The target was a DUF4286 domain-containing protein from Flavobacteriales.

Target sequence: MFIHNITTNVDESVVNDWLDWMHQTQIPAIMETGKFLSVKLCEVLVKEDLGGVTFAVQLTAETKEKLSSYLTDHSYKFKEAEMKLFNGKFGTFTTELKVISEYNH

Starting nanobody (VHH), numbered sequentially along the chain: QVQLAETGGGLVQPGGARTLSCAASESGPFPLAMGWYRQAPGKPRELVAEISIFGKTKYGDSLKGRFTISRDNAANTVNLQMNNLAPEDTALYYCNAKGFSGARFEEYWGQGTQVTVSS

This is the structural model for those sequences.
Amino acid sequence: MFIHNITTNVDESVVNDWLDWMHQTQIPAIMETGKFLSVKLCEVLVKEDLGGVTFAVQLTAETKEKLSSYLTDHSYKFKEAEMKLFNGKFGTFTTELKVISEYNH
Amino acid sequence: QVQLAETGGGLVQPGGARTLSCAASESGPFPLAMGWYRQAPGKPRELVAEISIFGKTKYGDSLKGRFTISRDNAANTVNLQMNNLAPEDTALYYCNAKGFSGARFEEYWGQGTQVTVSS
């Protein structure tokens, strides 16, 4: 299992529009690529006012090959779509994670 | 890991000006905020100035108006313009960067650059 984690700081003026768009358009379109098993959209809980609200979108891929295929063939169009709507109102950072273990109760 | 390189410290006369610069390494996470803290001997570290990736600034209470922070997002560089310096501005100035590694909030510090205001 591999996680493509996208950390995005979104300017306060557009947070609600960004969330609505993520729910209605962006996340559904990412999942339609067939490269991910699941997604979590999380708010990162920080007390500091950094001029925006920070979110983590955690996309779980079954294999590294599916994650790599997404990054090579698909990710650009999703970055473009976000830029088209929210340019200058967000900053993003991505991290690739390998799941070593998962424990459930 | 983010590494921070500070420049611009040194000796300055009262009423003088200084620009501090800090560059974040390109190999680390993208900082959401960068800024400057200072610590005079025997005193706690205090905020001088901070700027977000959107240009939102925050200043220490008495420093606004004399100090101006700016940021170049493409270069991951922050600059602090300090004007009308006084002996009470003598301190070790630390670059600070705040960001995320994955979903984890992280804070990074430079080694500090000394600013000394004396006649």

All structures and outcomes described here came from computational prediction rather than measurement.

In design 1, p.Pro29Val in CDR1 and p.Lys98Arg in CDR3, applied to the starting nanobody, yielded a tighter predicted binder. The starting molecule could not be placed reliably on the target, whereas this variant could. Binder Arg98 formed a salt bridge with target Glu48, a pairing well suited to its broad guanidinium group, while binder Val29 only grazed target Phe93. Their contributions could not be separated, and both entered the working design.

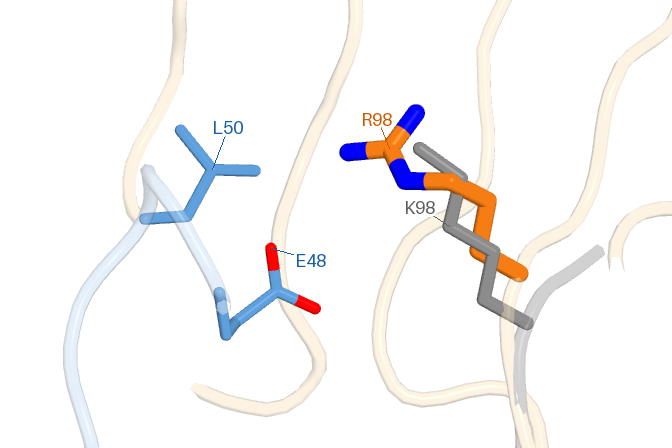
The p.Lys98Arg change, with the old side chain gray, the new one orange, and target Glu48 and Leu50 blue. Only one of the repeated predictions is pictured each time, with dashes for its possible hydrogen bonds; the description keeps to bonds found in a majority of the models.

As a variant of the working design, design 2, carrying p.Phe30Tyr in CDR1 and p.Phe105Glu in CDR3, was a weaker predicted binder. Binder Phe30 had rested on the target strand Gly91–Thr92–Phe93, and binder Phe105 on target Val46. The variant had no dependable binding mode, possibly because a hydroxyl or a carboxylate was costly to bury at these sites. Neither change was kept.

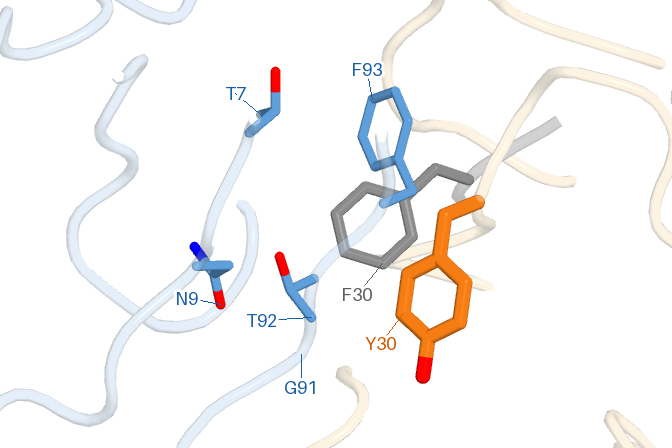
The p.Phe30Tyr change beside target Thr7, Asn9 and Gly91 to Phe93.

With p.Gly28Asn in CDR1, design 3 was predicted to bind about as well as the working design. Asparagine, like glycine, only brushed target Phe93, suggesting that a side chain had little to engage here. Elsewhere, the salt bridge from binder Lys56 to target Asp11 disappeared without an evident net cost. The working design retained glycine.

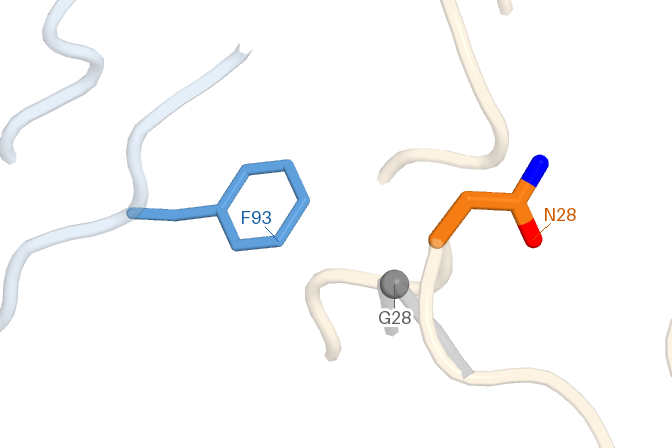
The p.Gly28Asn change beside target Phe93.

Adding p.Ser52Asn and p.Lys56Arg, both in CDR2, was expected to make binding tighter in design 4. Binder Ser52 had lain against target Leu50, and the longer asparagine hydrogen-bonded to that residue's backbone. Binder Arg56 preserved the lysine's salt bridges to target Asp11 and Glu12 and added a hydrogen bond to the backbone of target Gly51, although it also approached the like-charged target Lys89. The new bonds to this loop may have outweighed that repulsion. Both changes were carried forward.

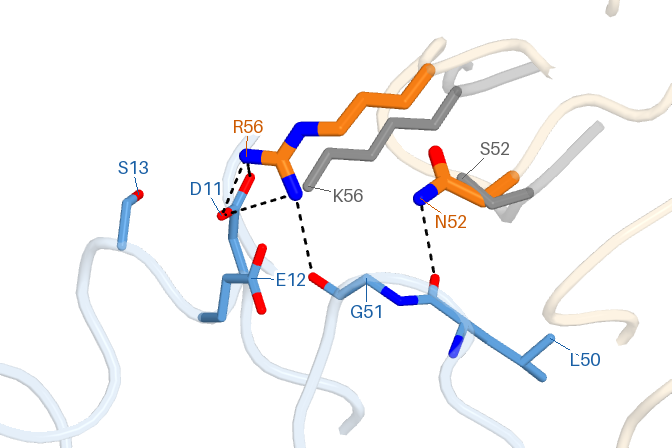
The p.Ser52Asn and p.Lys56Arg changes with target Asp11, Glu12, Ser13, Leu50 and Gly51.

The p.Phe30Ile change in design 5 severely hurt predicted binding. The binder's phenyl ring had covered target Asn9 and Gly91 to Phe93, and with isoleucine the complex could no longer be modelled with confidence. A flat ring can lie close over a strand where glycine leaves the backbone exposed, which the shorter, β-branched isoleucine probably could not reproduce. Phenylalanine was retained.

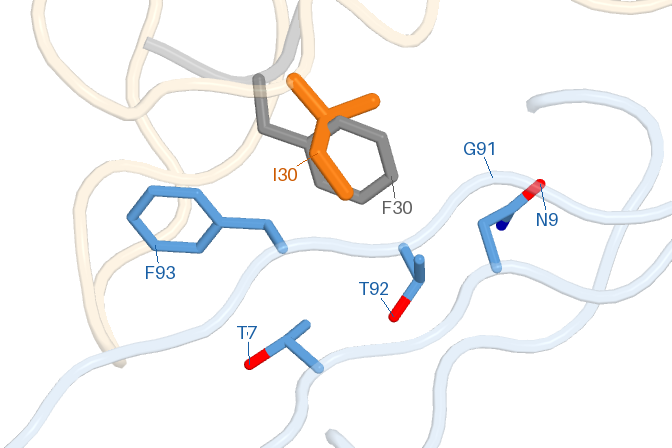
The p.Phe30Ile change with target Thr7, Asn9 and Gly91 to Phe93.

In design 6, p.Ile53Tyr in CDR2 and p.Phe105Leu in CDR3 yielded a far looser predicted binder. Binder Ile53 had contacted target Asn9, and binder Phe105 had leaned on target Val46 and Leu50. No reliable placement remained. Crowding by tyrosine and reduced nonpolar coverage by leucine were both plausible causes, and the pair was discarded.

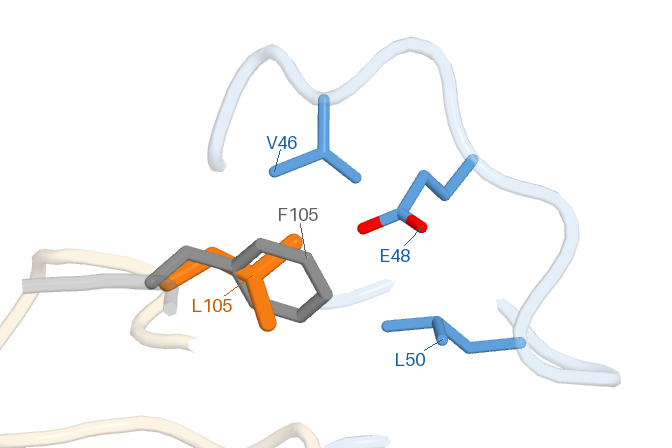
The p.Phe105Leu change beside target Val46, Glu48 and Leu50.

Design 7, a variant bearing p.Phe30Leu and p.Ala33Val in CDR1, was modelled as a weaker binder than the working design. Binder Leu30 held no persistent contact where phenylalanine had spanned target Asn9 and Gly91 to Phe93. Binder Val33, like alanine, only skimmed target Leu50. Binder Arg56 no longer sat near target Lys89, but any relief of repulsion apparently fell short of compensating. Neither change was adopted.

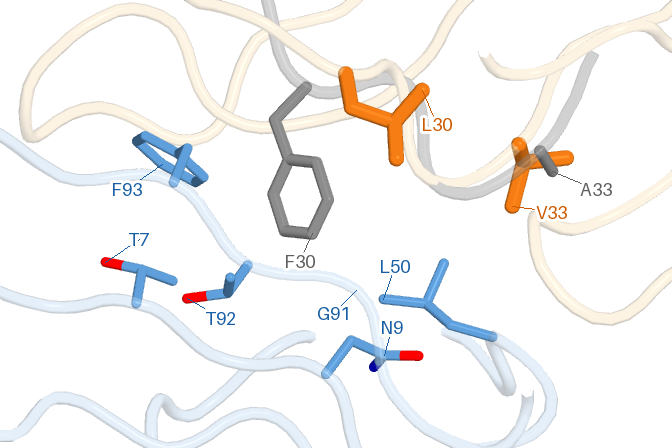
The p.Phe30Leu and p.Ala33Val changes with target Thr7, Asn9, Leu50 and Gly91 to Phe93.

With p.Phe30Leu and p.Phe105Leu together, design 8 was predicted to bind much more loosely. These changes removed the binder rings lying over target Asn9 and Gly91 to Phe93 and over target Val46 and Leu50, leaving the binding mode uncertain. Since leucine is also hydrophobic, ring size or shape probably mattered at one or both sites. The working design was unchanged.

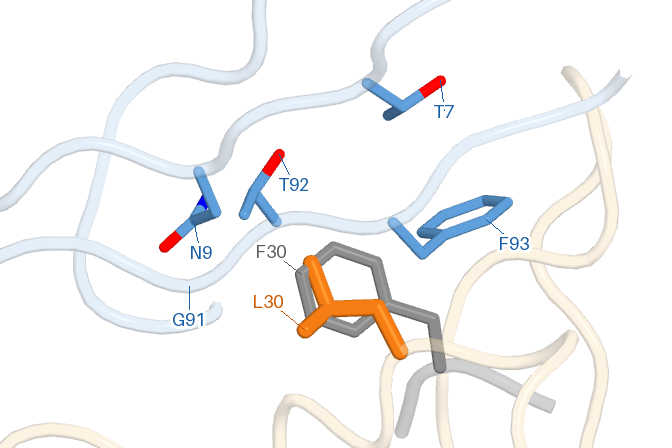
The p.Phe30Leu change near target Thr7, Asn9 and Gly91 to Phe93.

Adding p.Leu32Val in CDR1 strengthened computed binding in design 9. Valine met the same target residues as leucine, Asn9 and Leu50, so its own contacts did not explain the gain. Elsewhere, binder Phe100 settled against target Leu50, binder Arg56 against target Glu12, and binder Gly102 gained a backbone hydrogen bond to target Thr7. Binder Ile53 eased away from target Asn9, and binder Arg56 from target Lys89. The smaller side chain may have let neighboring loops seat more closely, and it joined the working design.

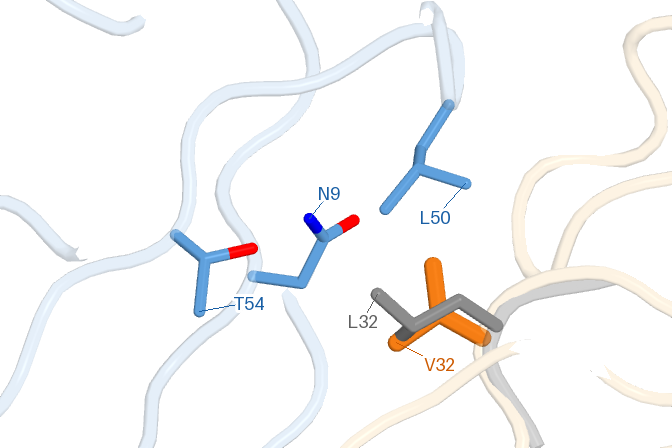
The p.Leu32Val change with target Asn9, Leu50 and Thr54.

The p.Phe30Leu change, made alone in design 10, hurt predicted binding. Leucine still reached target Gly91 but gave up the ring's contacts with target Asn9, Thr92 and Phe93. Binder Glu107 also came near the like-charged target Glu48. Together with the isoleucine result, this suggested that the site favored a broad aromatic face over hydrophobicity alone. The change was dropped.

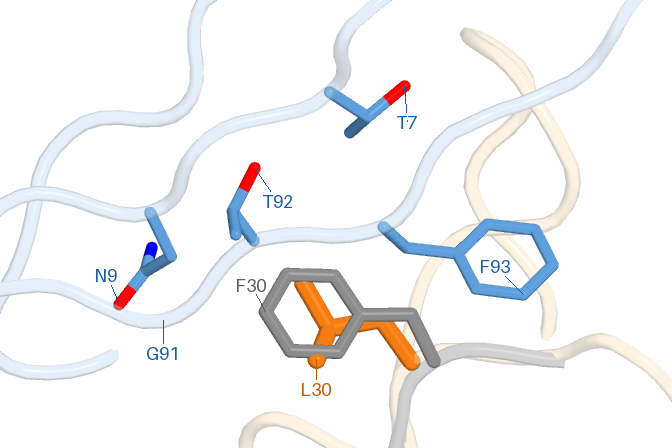
The p.Phe30Leu change facing target Thr7, Asn9 and Gly91 to Phe93.

Applied to the working design, p.Ser27Trp in CDR1 and p.Ile53Thr in CDR2 yielded a much looser predicted binder in design 11. Neither serine nor tryptophan engaged the target consistently, and threonine kept isoleucine's glancing contact with target Asn9 but not Gly91. Binder Arg56 gained contact with target Gly51, while binder Phe30, Phe100 and Phe105 lost their packing against target Asn9, Leu50 and Glu48, respectively. The harm therefore appeared indirect, perhaps through altered loop shape, and could not be assigned to either change. Both were rejected.

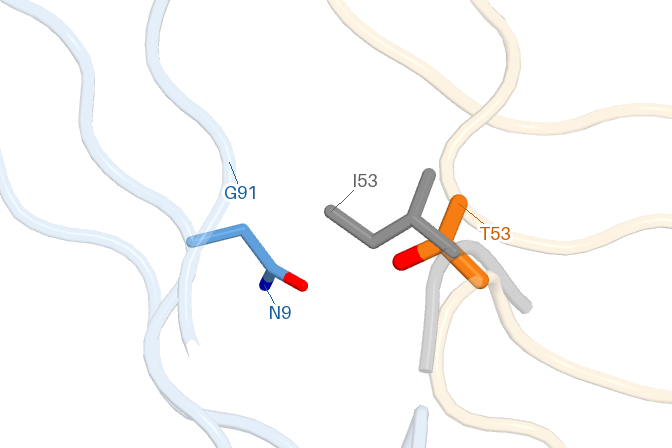
The p.Ile53Thr change beside target Asn9 and Gly91.

As a variant of the working design, design 12, with p.Gly28Leu in CDR1 and p.Arg56Phe in CDR2, was a far weaker predicted binder. Binder Gly28 had scarcely reached target Phe93, whereas binder Arg56 had formed salt bridges with target Asp11 and Glu12. Phenylalanine cannot pair with carboxylates, which may explain why no credible complex emerged, although a contribution from leucine was not excluded. Neither change was retained.

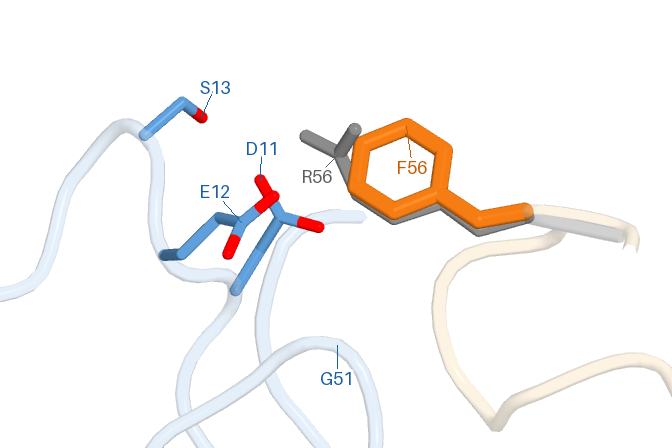
The p.Arg56Phe change, laid onto the earlier design's pose, with target Asp11, Glu12, Ser13 and Gly51.

With p.Lys58Arg in CDR2 and p.Phe100Glu in CDR3, design 13 was predicted to bind far more loosely. Binder Lys58 had held target Asp49 through a salt bridge and a hydrogen bond to its backbone. Binder Phe100 had nestled among target Thr7, Val44, Val46, Leu50 and Thr54. The variant could not be positioned reliably. Burying a charge in that largely nonpolar patch seemed the likelier cause, but the arginine was not tested separately, and both were set aside.

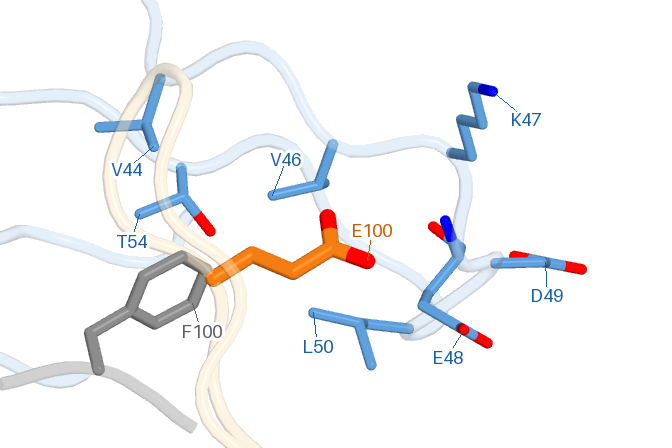
The p.Phe100Glu change, superimposed on the earlier design's pose, with target Val44, Val46 to Leu50, and Thr54.

Adding p.Phe30Tyr and p.Lys58His was expected to make binding much weaker in design 14. No trustworthy arrangement replaced the one in which binder Phe30 covered target Asn9 and Gly91 to Phe93 and binder Lys58 paired with target Asp49. Histidine is shorter than lysine and mostly neutral, while the tyrosine hydroxyl may have lacked room or a partner. Either could have been responsible, and neither was kept.

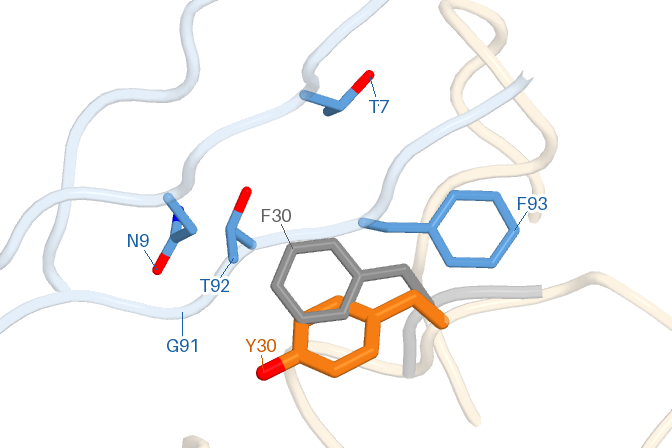
The p.Phe30Tyr change alongside target Thr7, Asn9 and Gly91 to Phe93.

The p.Gly102Leu and p.Phe105Asn changes in CDR3 greatly hurt predicted binding in design 15. Binder Gly102 had made a backbone hydrogen bond to target Thr7, and binder Phe105 had lain across target Val46, Glu48 and Leu50. The variant's placement became uncertain. Leucine may have obstructed the close backbone approach that glycine allowed, or the small, polar asparagine may have left nonpolar surface uncovered. The working design stood.

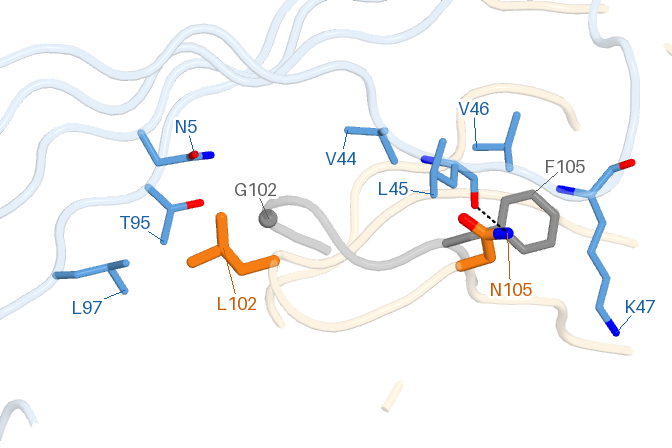
The p.Gly102Leu and p.Phe105Asn changes with target Asn5, Val44 to Lys47, Thr95 and Leu97.

In design 16, p.Phe54Leu in CDR2 and p.Arg98Ser in CDR3 yielded a far looser predicted binder. Binder Phe54 had fitted against target Asn9, Val10, Asp11, Lys89 and Phe90, while binder Arg98 had paired with target Glu48 and rested on Leu50. Leucine offers less surface, and serine has neither the reach nor the charge of arginine, so either loss could explain the absence of a well-defined complex. Both changes were discarded.

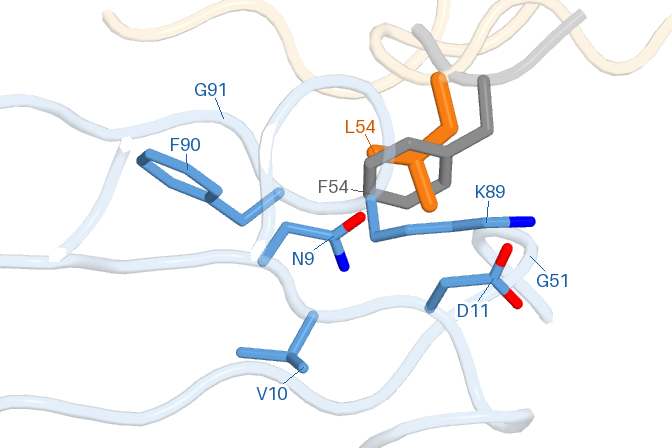
The p.Phe54Leu change with target Asn9 to Asp11, Gly51, and Lys89 to Gly91.

Design 17, the variant with p.Ser27Val in CDR1 and p.Phe54Trp in CDR2, was modelled as a much weaker binder. Binder position 27 again made no lasting contact. Binder Trp54 hydrogen-bonded to target Asn9 and lay against target Asp11, Gly51, Lys89 and Phe90, but lost phenylalanine's packing against target Asn9 and Val10. The larger indole may have fitted less well despite its hydrogen bond, although the contacts did not clearly explain so large a decline. Neither change was carried forward.

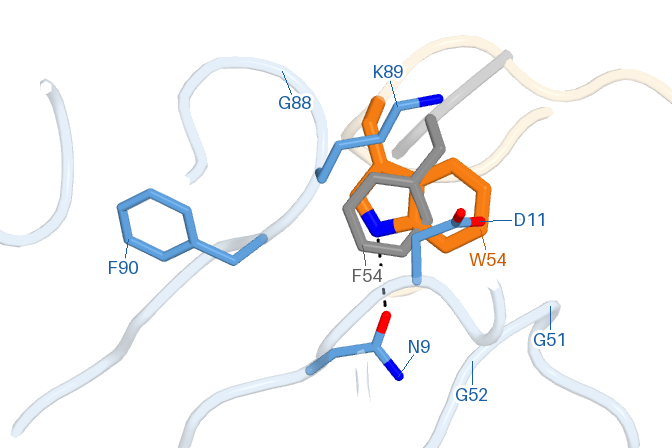
The p.Phe54Trp change among target Asn9, Asp11, Gly51, Lys89 and Phe90.

With p.Gly28Ser in CDR1 and p.Ala103Thr in CDR3, design 18 was predicted to bind more tightly. Binder Ser28 stayed at the fringe of target Phe93, as glycine had. Binder Ala103 had made only faint contact with target Asn5, Thr7, Val44 and Ala56, whereas threonine sat firmly against target Val44. Its branched side chain plausibly filled a small gap, although the two changes were not separated. Both were kept.

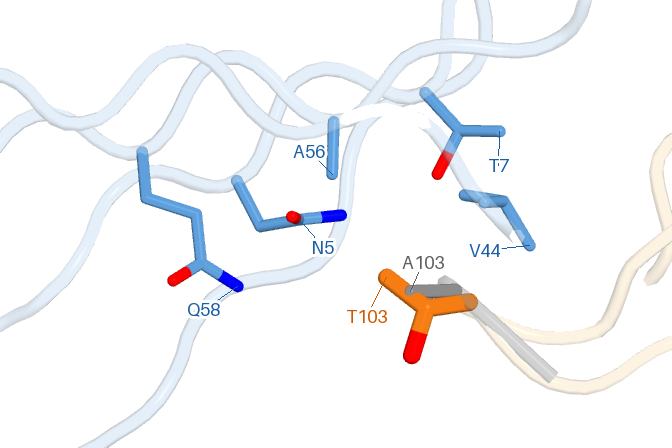
The p.Ala103Thr change with target Asn5, Thr7, Val44, Ala56 and Gln58.

Design 18 was the best overall, combining p.Gly28Ser, p.Pro29Val, p.Leu32Val, p.Ser52Asn, p.Lys56Arg, p.Lys98Arg and p.Ala103Thr. Its predicted binding was far better than that of the starting nanobody, and its interface was modelled with moderate confidence.

Final sequence: QVQLAETGGGLVQPGGARTLSCAASESSVFPVAMGWYRQAPGKPRELVAEINIFGRTKYGDSLKGRFTISRDNAANTVNLQMNNLAPEDTALYYCNARGFSGTRFEEYWGQGTQVTVSS

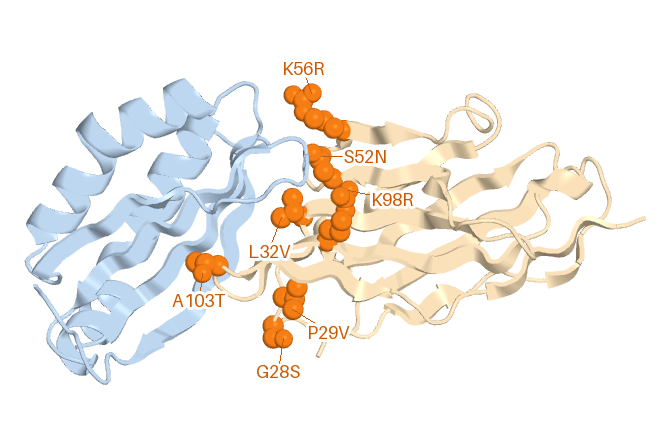
The final complex, with the target pale blue, the binder pale orange, and side chains that differ from the start as orange spheres.

Overall, the predictions favored a binder that laid phenylalanines over the target's strands and adjoining loops. Binder Phe30 covered target Thr7, Asn9 and Gly91 to Phe93, binder Phe54 met target Asn9 to Asp11, Lys89 and Phe90, and binder Phe100 and Phe105 shared the patch around target Val46 and Leu50. They also favored long, positive side chains opposite the target's acidic residues, with binder Arg56 at target Asp11 and Glu12, binder Lys58 at target Asp49, and binder Arg98 at target Glu48. Compact binder residues completed the fit: valine at 32, asparagine at 52 and glycine at 102 for hydrogen bonds involving backbone, and threonine at 103.

The predictions disfavored isoleucine or leucine in place of binder Phe30. They also went against designs that made the interface rings smaller, larger or polar, removed positive charges, enlarged binder Gly102, or altered binder Ser27 or Ile53. Those cautions rested on paired changes, so the most directly supported preferences were phenylalanine at binder position 30 and valine over leucine at position 32.